The target is the bacterial addiction module toxin RelE.

Target sequence: MYEIIIKKSALKELRNIPKTLRLQIITKIDELASDLRPQGVKKLESSKNDYRIRVGDFRIVYQIYDDRLIIDVIKVAHRREVYKNK

Starting antibody Fv, with heavy (H:) and light (L:) chains each numbered sequentially: VH: QVQLVQSGAEVKKPGASVKVSCKASGYTFTTYAINWVRQATGQGLEWMGWISLSKGRAGYAQKFQGRVTMTRNTSISTAYMELSSLRSEDTAVYYCARAPPFAFLGGLDYWGQGTTVTVSS VL: QSVLTQPPSVSAAPGQKVTISCSGSSSNYDPNFVSWYQQLPGTAPKLLIYDIDDRHSGIPDRFSGSKSGTSATLGITGLQTGDEADYYCGTRAQDSLQNLVFGGGTKLTVL

Modelled complex:
């Protein structure tokens, strides 16, 4: 089973999400450890190893490292948050 | 309405094992994790580990790695903690507590009543 | 071992205010996810505050949480004799995404 790592910035975003929706997102992230590419996943063509899933209006971006059995959650963002806060 | 009900007190000899159960009700069992926390008499809280209830993924505190096993049975909404090779310093009250799968987000919001485990020679 | 430091005890008279601190080295804990627990004598702990300053359901607003630098603080105003308990902070360990650590606890005495 894969180990899940969550980047500090993604953890900060999760803290700011209302509790009920945050639980849905965290549960979906936890499930990635045994279902790396769930139904509805999209591989992002702008990167070599970024995958995206949707939970409500939120997008969860993660990377899969098969050599270390690691899933690295790198971003949690609302669908309307374009890359304006860099 | 959220309830966590634990199995009863246990008395064990050194070298034995103990398995404590934690039955959940009042919520969707598989969307949360169960954490196990123990407390020796007059001491503070000591985190032991967690188990994700949907897939049974578990993480243990380093101190207990190799002696603790956390499991669940989703059909009866019950989590288990088994501690082996018991010593007198394992005498404590053992609590289960509910949290999101990563316990550091949202805290341990509901706790079982505790299970006293006494290890005496 | 507890990597979070709390004062061993605090005391104040009914109606007064107390604060309880929780601190650790920046390499050992993440103050952004601190939660606070009350343990009345002979009972299981109860969540008061999570995520620094969010009150758990049913917790009165005389319980509050805050952060300053690398320290978290629980504030209790309008002290009542029923507030006499042990108080614990908890947060994630800095070197692990999945581990929780607790402070050593603070005994509150209401005089």
């Amino acid at each position: 089973m894969y180990e899940i790592i969550i980047k500090k910035s993604a953890l900060k975003e999760l803290r700011n999400i209302p509790k009920t929706l945050r639980l849905q997102i965290i549960t979906k992230i936890d499930e990635l450890a045994s279902d790396l590419r769930p139904q509805g996943v999209k591989k992002l063509e702008s990167s070599k190893n970024d995958y995206r899933i949707r939970v409500g209006d939120f997008r969860i971006v993660y990377q899969i490292y098969d050599d270390r059995l690691i899933i690295d959650v790198i971003k949690v963002a609302h669908r309307r948050e374009v890359y304006k806060n860099k | 309405q959220v309830q966590l009900v634990q199995s009863g007190a246990e008395v064990k000899k050194p070298g034995a094992s103990v398995k404590v159960s934690c039955k959940a009700s009042g919520y969707t069992f598989t969307t949360y994790a169960i954490n196990w926390v123990r407390q020796a008499t007059g001491q503070g809280l000591e985190w032991m580990g967690w188990i994700s209830l949907s897939k049974g993924r578990a993480g243990y505190a380093q101190k207990f790695q190799g002696r603790v096993t956390m499991t669940r049975n989703t059909s009866i909404s019950t989590a288990y903690m088994e501690l082996s090779s018991l010593r007198s310093e394992d005498t404590a009250v053992y609590y289960c507590a509910r949290a999101p799968p990563f316990a550091f987000l949202g805290g341990l919001d509901y706790w079982g009543q505790g299970t006293t485990v006494t290890v005496s020679s | 071992q507890s990597v979070l430091t709390q004062p061993p005890s605090v005391s104040a008279a009914p109606g007064q205010k107390v604060t309880i601190s929780c601190s650790g080295s920046s390499s050992n804990y993440d103050p952004n996810f601190v939660s606070w627990y009350q343990q009345l004598p002979g009972t299981a702990p109860k969540l008061l505050i999570y995520d620094i300053d969010d009150r758990h359901s049913g917790i009165p607003d005389r319980f509050s949480g805050s952060k300053s630098g690398t320290s978290a603080t629980l504030g209790i105003t309008g002290l009542q004799t029923g507030d006499e308990a042990d108080y614990y902070c908890g947060t994630r360990a800095q070197d692990s995404l999945q581990n929780l650590v607790f402070g050593g606890g603070t005994k509150l005495t209401v005089l």

All structures and binding changes here are computed predictions, not measurements.

What happens on mutating L:aspartate 51 to arginine? This CDR-L2 residue lies against target Arg15 and forms a salt bridge with target Arg22.

Predicted affinity falls sharply, and the complex cannot be modelled with confidence. A positive charge beside two target arginines probably turns attraction into repulsion. The starting design remains the baseline.

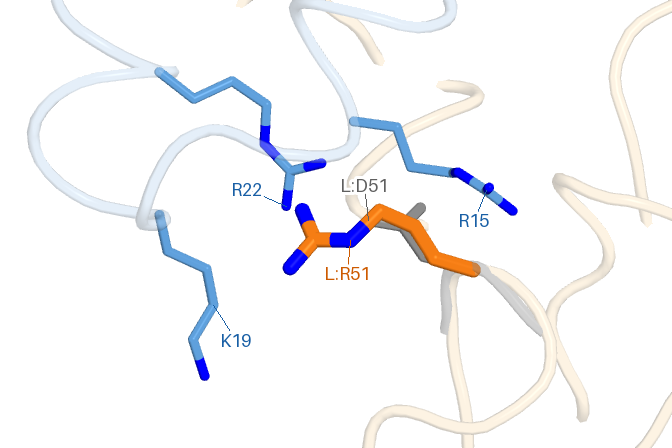
L:aspartate 51 (gray) to arginine (orange), overlaid on the baseline pose, with target Arg15, Lys19 and Arg22 in blue. Throughout, dashed lines are the polar contacts of just the one model drawn; some don't hold up in repeat predictions, and the text doesn't count them.

How does H:tyrosine 32 to proline fare, in CDR-H1, where the ring rests on target Leu23?

The candidate loses predicted affinity and is set aside. Its pose is uncertain, but proline may both uncover the leucine and distort the loop.

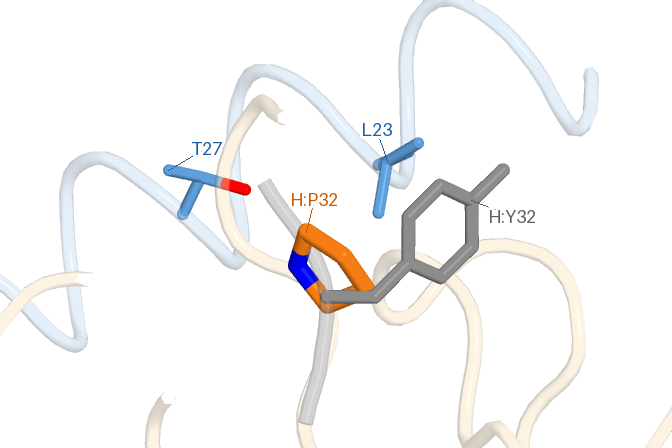
H:tyrosine 32 to proline, overlaid on the baseline pose, near target Leu23 and Thr27.

What about L:asparagine 32 to glutamine, at a CDR-L1 position that only grazes target Arg15?

Predicted affinity drops steeply, so asparagine stays. No reliable pose emerges, and so faint a contact does not explain the loss from one extra methylene.

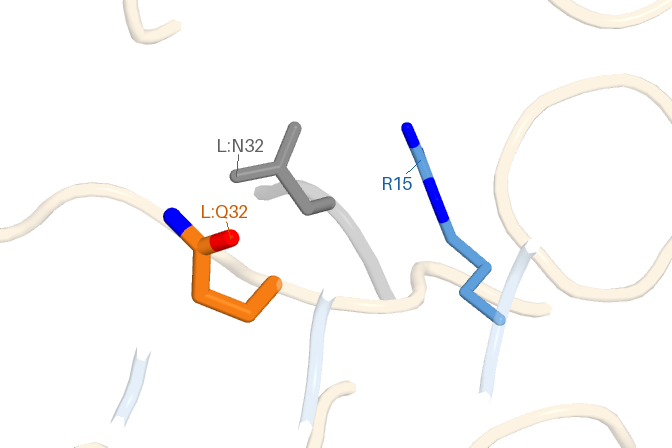
L:asparagine 32 to glutamine, overlaid on the baseline pose, beside target Arg15.

In CDR-H2, what does H:lysine 55 to arginine do? The lysine just brushes target Ser34.

Predicted affinity is essentially unchanged, and the baseline stands. Arginine reaches target Glu31, while H:Thr31 loses its backbone hydrogen bond to target Thr27. The two changes may offset each other.

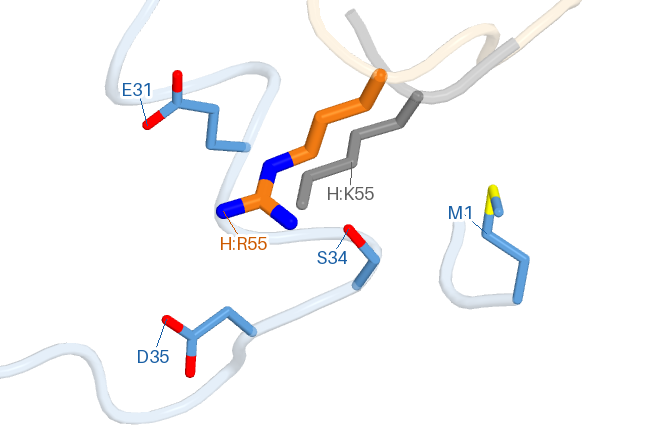
H:lysine 55 to arginine, with target Met1, Glu31, Ser34 and Asp35.

What follows from L:leucine 97 to valine, where CDR-L3 meets the target strand at Ile5 and Ile6?

Predicted affinity falls, and leucine is retained. The candidate has no dependable pose; valine may be too short to reach this hydrophobic patch.

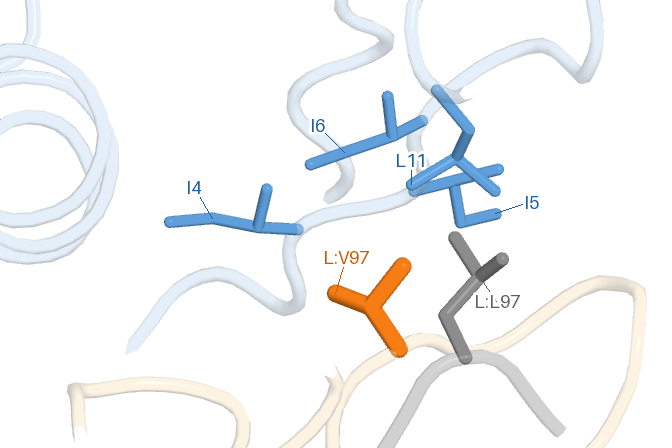
L:leucine 97 to valine, with target Ile4, Ile5, Ile6 and Leu11.

And H:arginine 57 to tryptophan? This CDR-H2 arginine touches target Met1 and Ala33 and pairs with the charge of target Asp30.

The mutation lowers predicted affinity and is dropped. The new contacts are uncertain, but a neutral, bulky ring cannot supply the salt bridge, a likely cause.

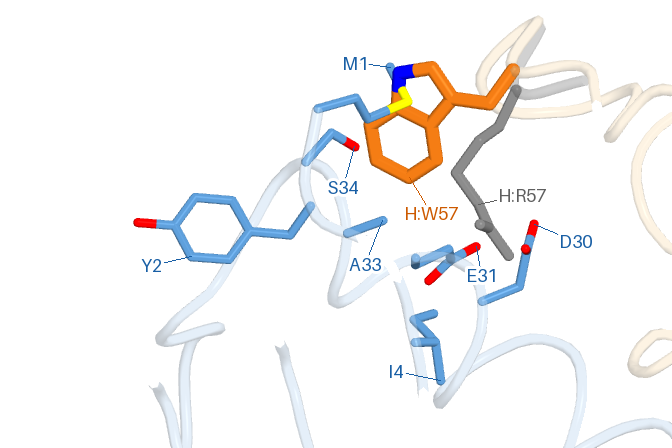
H:arginine 57 to tryptophan, overlaid on the baseline pose, near target Met1, Asp30 and Ala33.

What comes of H:proline 101 to isoleucine, where CDR-H3 sits against target Ile26 and Asp30?

Predicted affinity rises, making this candidate the baseline. Isoleucine keeps only the Asp30 contact. The hydrogen bonds from H:Thr31 to target Thr27 and H:Ser52 to target Asp30 disappear, as does the contact of H:Arg57 with target Ala33. These losses do not explain the gain; perhaps the loop benefits from shedding proline's backbone constraint.

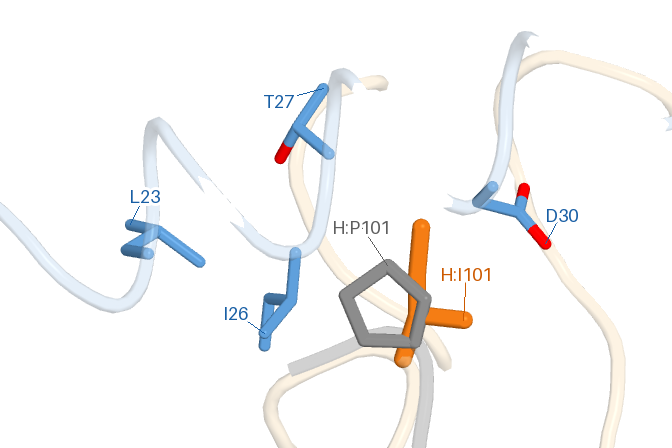
H:proline 101 to isoleucine, with target Leu23, Ile26, Thr27 and Asp30.

How does L:asparagine 32 to tyrosine compare? In the present baseline, the asparagine makes a backbone hydrogen bond with target Arg15.

Predicted affinity declines, and the baseline holds. Tyrosine leans on target Lys12 and gives up that bond. Since glutamine also does poorly, asparagine's compact shape may matter here.

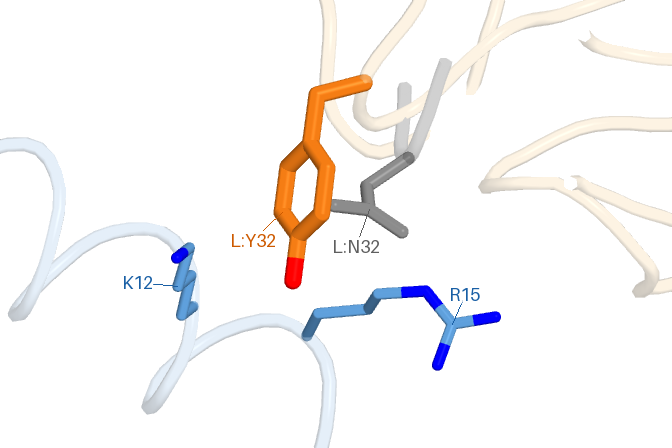
L:asparagine 32 to tyrosine, with target Lys12 and Arg15.

What is the effect of H:isoleucine 101 to valine, trimming a CDR-H3 side chain that touches target Asp30?

Predicted affinity climbs, and valine is carried forward. It contacts both target Ile26 and Asp30, and H:Phe102 now reaches Asp30 too, though H:Leu105 leaves target Leu14. Valine may suit this helix by being compact like proline without locking the backbone.

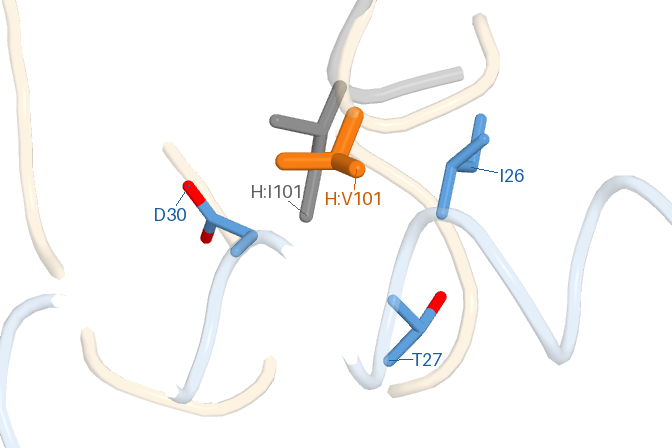
H:isoleucine 101 to valine, with target Ile26, Thr27 and Asp30.

What about H:serine 52 to lysine, in CDR-H2, where serine now scarcely reaches target Asp30?

This candidate gains predicted affinity and becomes the baseline. Lysine lies against Asp30 and forms a salt bridge with it, while H:Arg57 loses its own. The bridge changes hands, which suggests that H:Lys52 is better placed to meet the carboxylate.

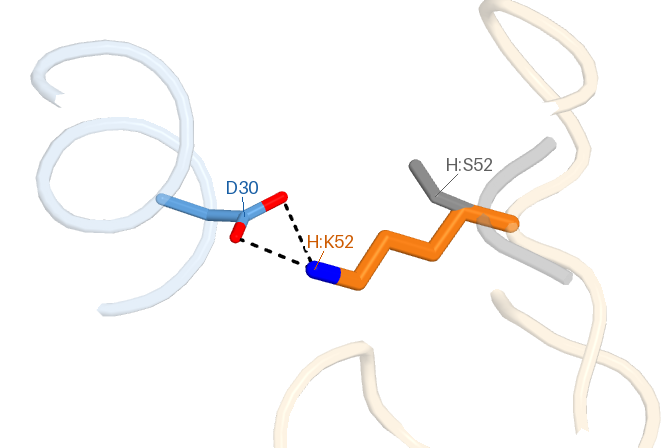
H:serine 52 to lysine, beside target Asp30.

How does the design respond to L:arginine 92 to tyrosine, at a CDR-L3 position in marginal contact with target Leu11?

A large fall in predicted affinity rules it out. Tyrosine settles on Leu11, but the binder shifts. L:Asp54 gains a salt bridge to target Lys19, while H:Tyr32 leaves target Leu23, H:Phe102 leaves target Ile29, and H:Leu105 loses its backbone hydrogen bond with target Arg22. The local gain apparently costs the heavy chain its fit.

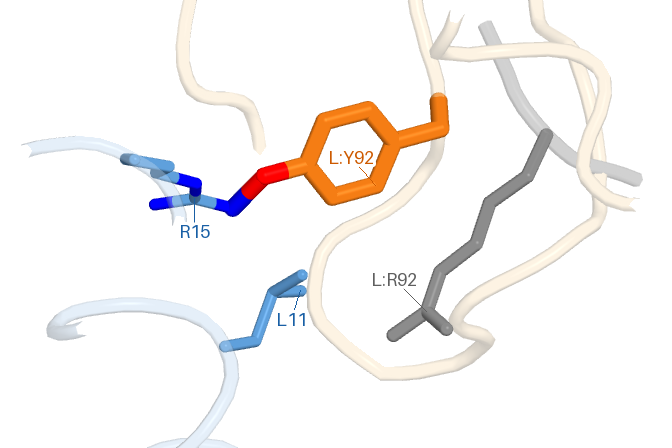
L:arginine 92 to tyrosine, with target Leu11 and Arg15.

What does L:glutamine 98 to tyrosine do, at a CDR-L3 position with no consistent target contact?

Predicted affinity rises, and the mutation joins the baseline. Tyrosine rests against target Asp30 and hydrogen-bonds to it. Its ring probably holds the hydroxyl within reach of the acid, adding a partner without displacing others.

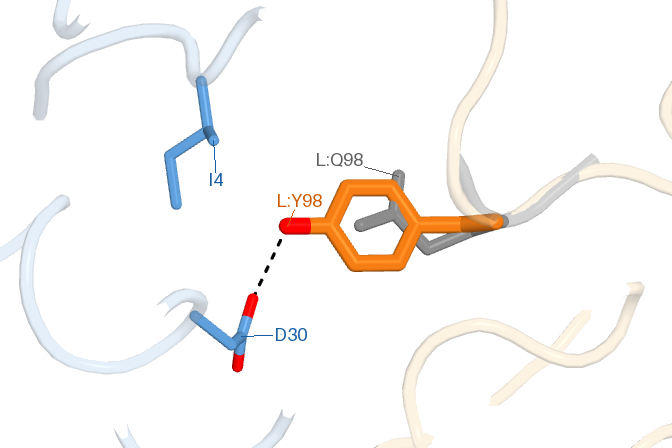
L:glutamine 98 to tyrosine, with target Ile4 and Asp30.

And L:phenylalanine 33 to proline, where the CDR-L1 ring covers target Leu11 and Arg15?

Predicted affinity falls a long way, so phenylalanine stays. Proline keeps only Arg15, and the binder moves. H:Arg57 gains target Ala33 and L:Asp54 pairs with target Lys19, but H:Tyr32 loses target Leu23 and H:Phe102 loses target Ile6 and Ile29. The ring seems to help seat the whole interface.

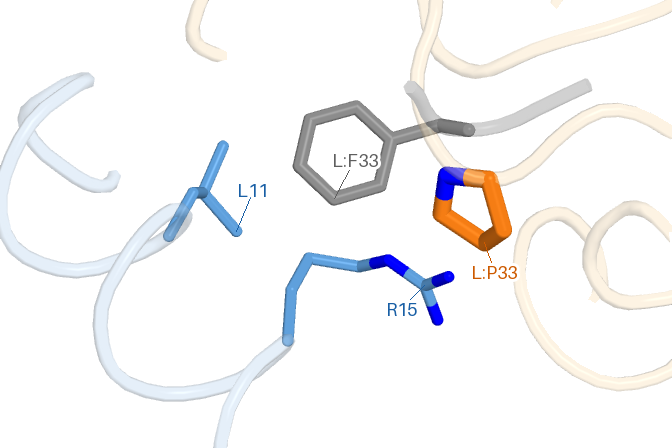
L:phenylalanine 33 to proline, with target Leu11 and Arg15.

What happens with L:leucine 97 to tryptophan, now that this CDR-L3 leucine contacts target Ile4 and Ile6?

The candidate's predicted affinity is far lower, and it is discarded. Tryptophan keeps both contacts and adds target Ile26 and Ile29, and H:Leu105 also gains Ile26. However, H:Phe102 loses target Ile6 and Ile29, and H:Tyr32 loses target Leu23. The indole likely crowds H:Phe102 out of their shared patch. With valine also unfavorable, leucine appears to be the size that fits.

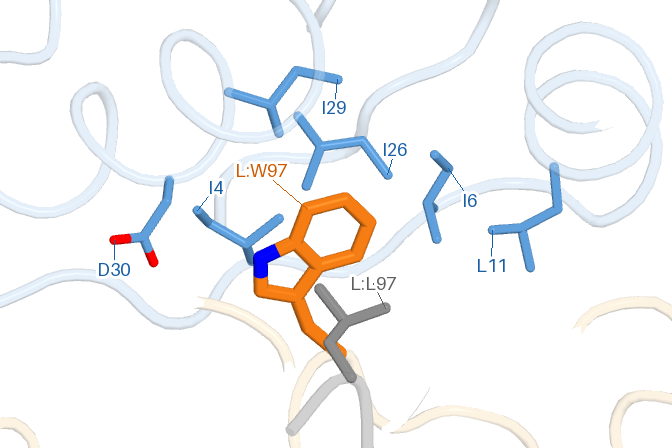
L:leucine 97 to tryptophan, with target Ile4, Ile6, Ile26 and Ile29.

What results from H:proline 100 to arginine, in CDR-H3, where proline lightly brushes target Leu23 and Ile26?

Predicted affinity plunges, leaving the baseline unchanged. Arginine only grazes Leu23. Other binder residues gain contacts with target Lys19, Ile26 and Thr27, but packing is lost between H:Tyr32 and target Leu23, H:Lys52 and target Asp30, and H:Phe102 and target Ile6. This proline may hold the loop in shape.

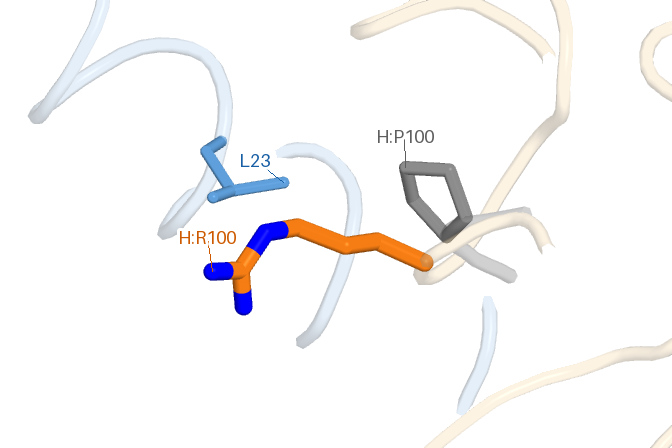
H:proline 100 to arginine near target Leu23, with the baseline binder overlaid on the candidate's pose.

Which design comes out best overall?

It combines H:serine 52 to lysine, H:proline 101 to valine (by way of isoleucine) and L:glutamine 98 to tyrosine. Its predicted affinity is far above that of the start, and its interface is modelled with confidence.

Final sequence: VH: QVQLVQSGAEVKKPGASVKVSCKASGYTFTTYAINWVRQATGQGLEWMGWIKLSKGRAGYAQKFQGRVTMTRNTSISTAYMELSSLRSEDTAVYYCARAPVFAFLGGLDYWGQGTTVTVSS VL: QSVLTQPPSVSAAPGQKVTISCSGSSSNYDPNFVSWYQQLPGTAPKLLIYDIDDRHSGIPDRFSGSKSGTSATLGITGLQTGDEADYYCGTRAQDSLYNLVFGGGTKLTVL

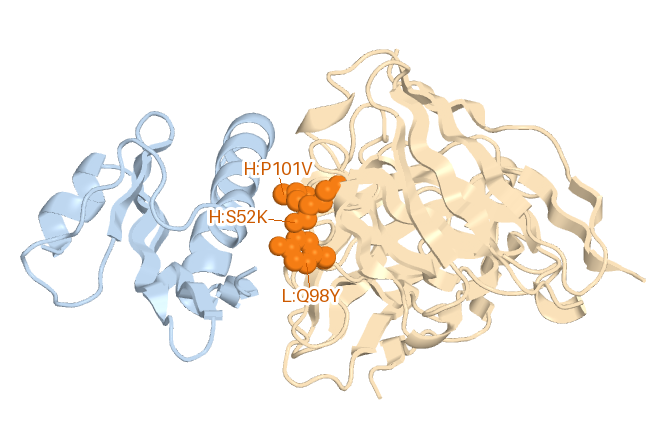
The final complex, with the target pale blue, the binder pale orange and side chains that differ from the start as orange spheres.

What does RelE want from a binder?

The predictions favor well-fitted hydrophobic side chains: H:Phe102 on target Ile6, Ile26 and Ile29, a medium-sized L:Leu97 on target Ile4 and Ile6, and a compact H:Val101 on target Ile26. Aromatic rings cover the nearby leucines, with H:Tyr32 on target Leu23 and both L:Phe33 and H:Phe104 on target Leu11.

They also favor complementary polar groups. Target Asp30 takes a positive charge from H:Lys52 and a hydrogen bond from L:Tyr98. The target's basic Arg15, Lys19 and Arg22 pair with L:Asp53, H:Asp109 and L:Asp51 respectively, though only the last was tested by mutation. The small amide L:Asn32 is preferred beside target Arg15.

The predictions argue against a positive charge in place of L:Asp51, proline in place of the contacting rings, resizing L:Leu97, and bulk that wins local contacts while dislodging H:Phe102. They also favor keeping H:Pro100 and L:Arg92, which hardly touch the target yet may support the residues that do.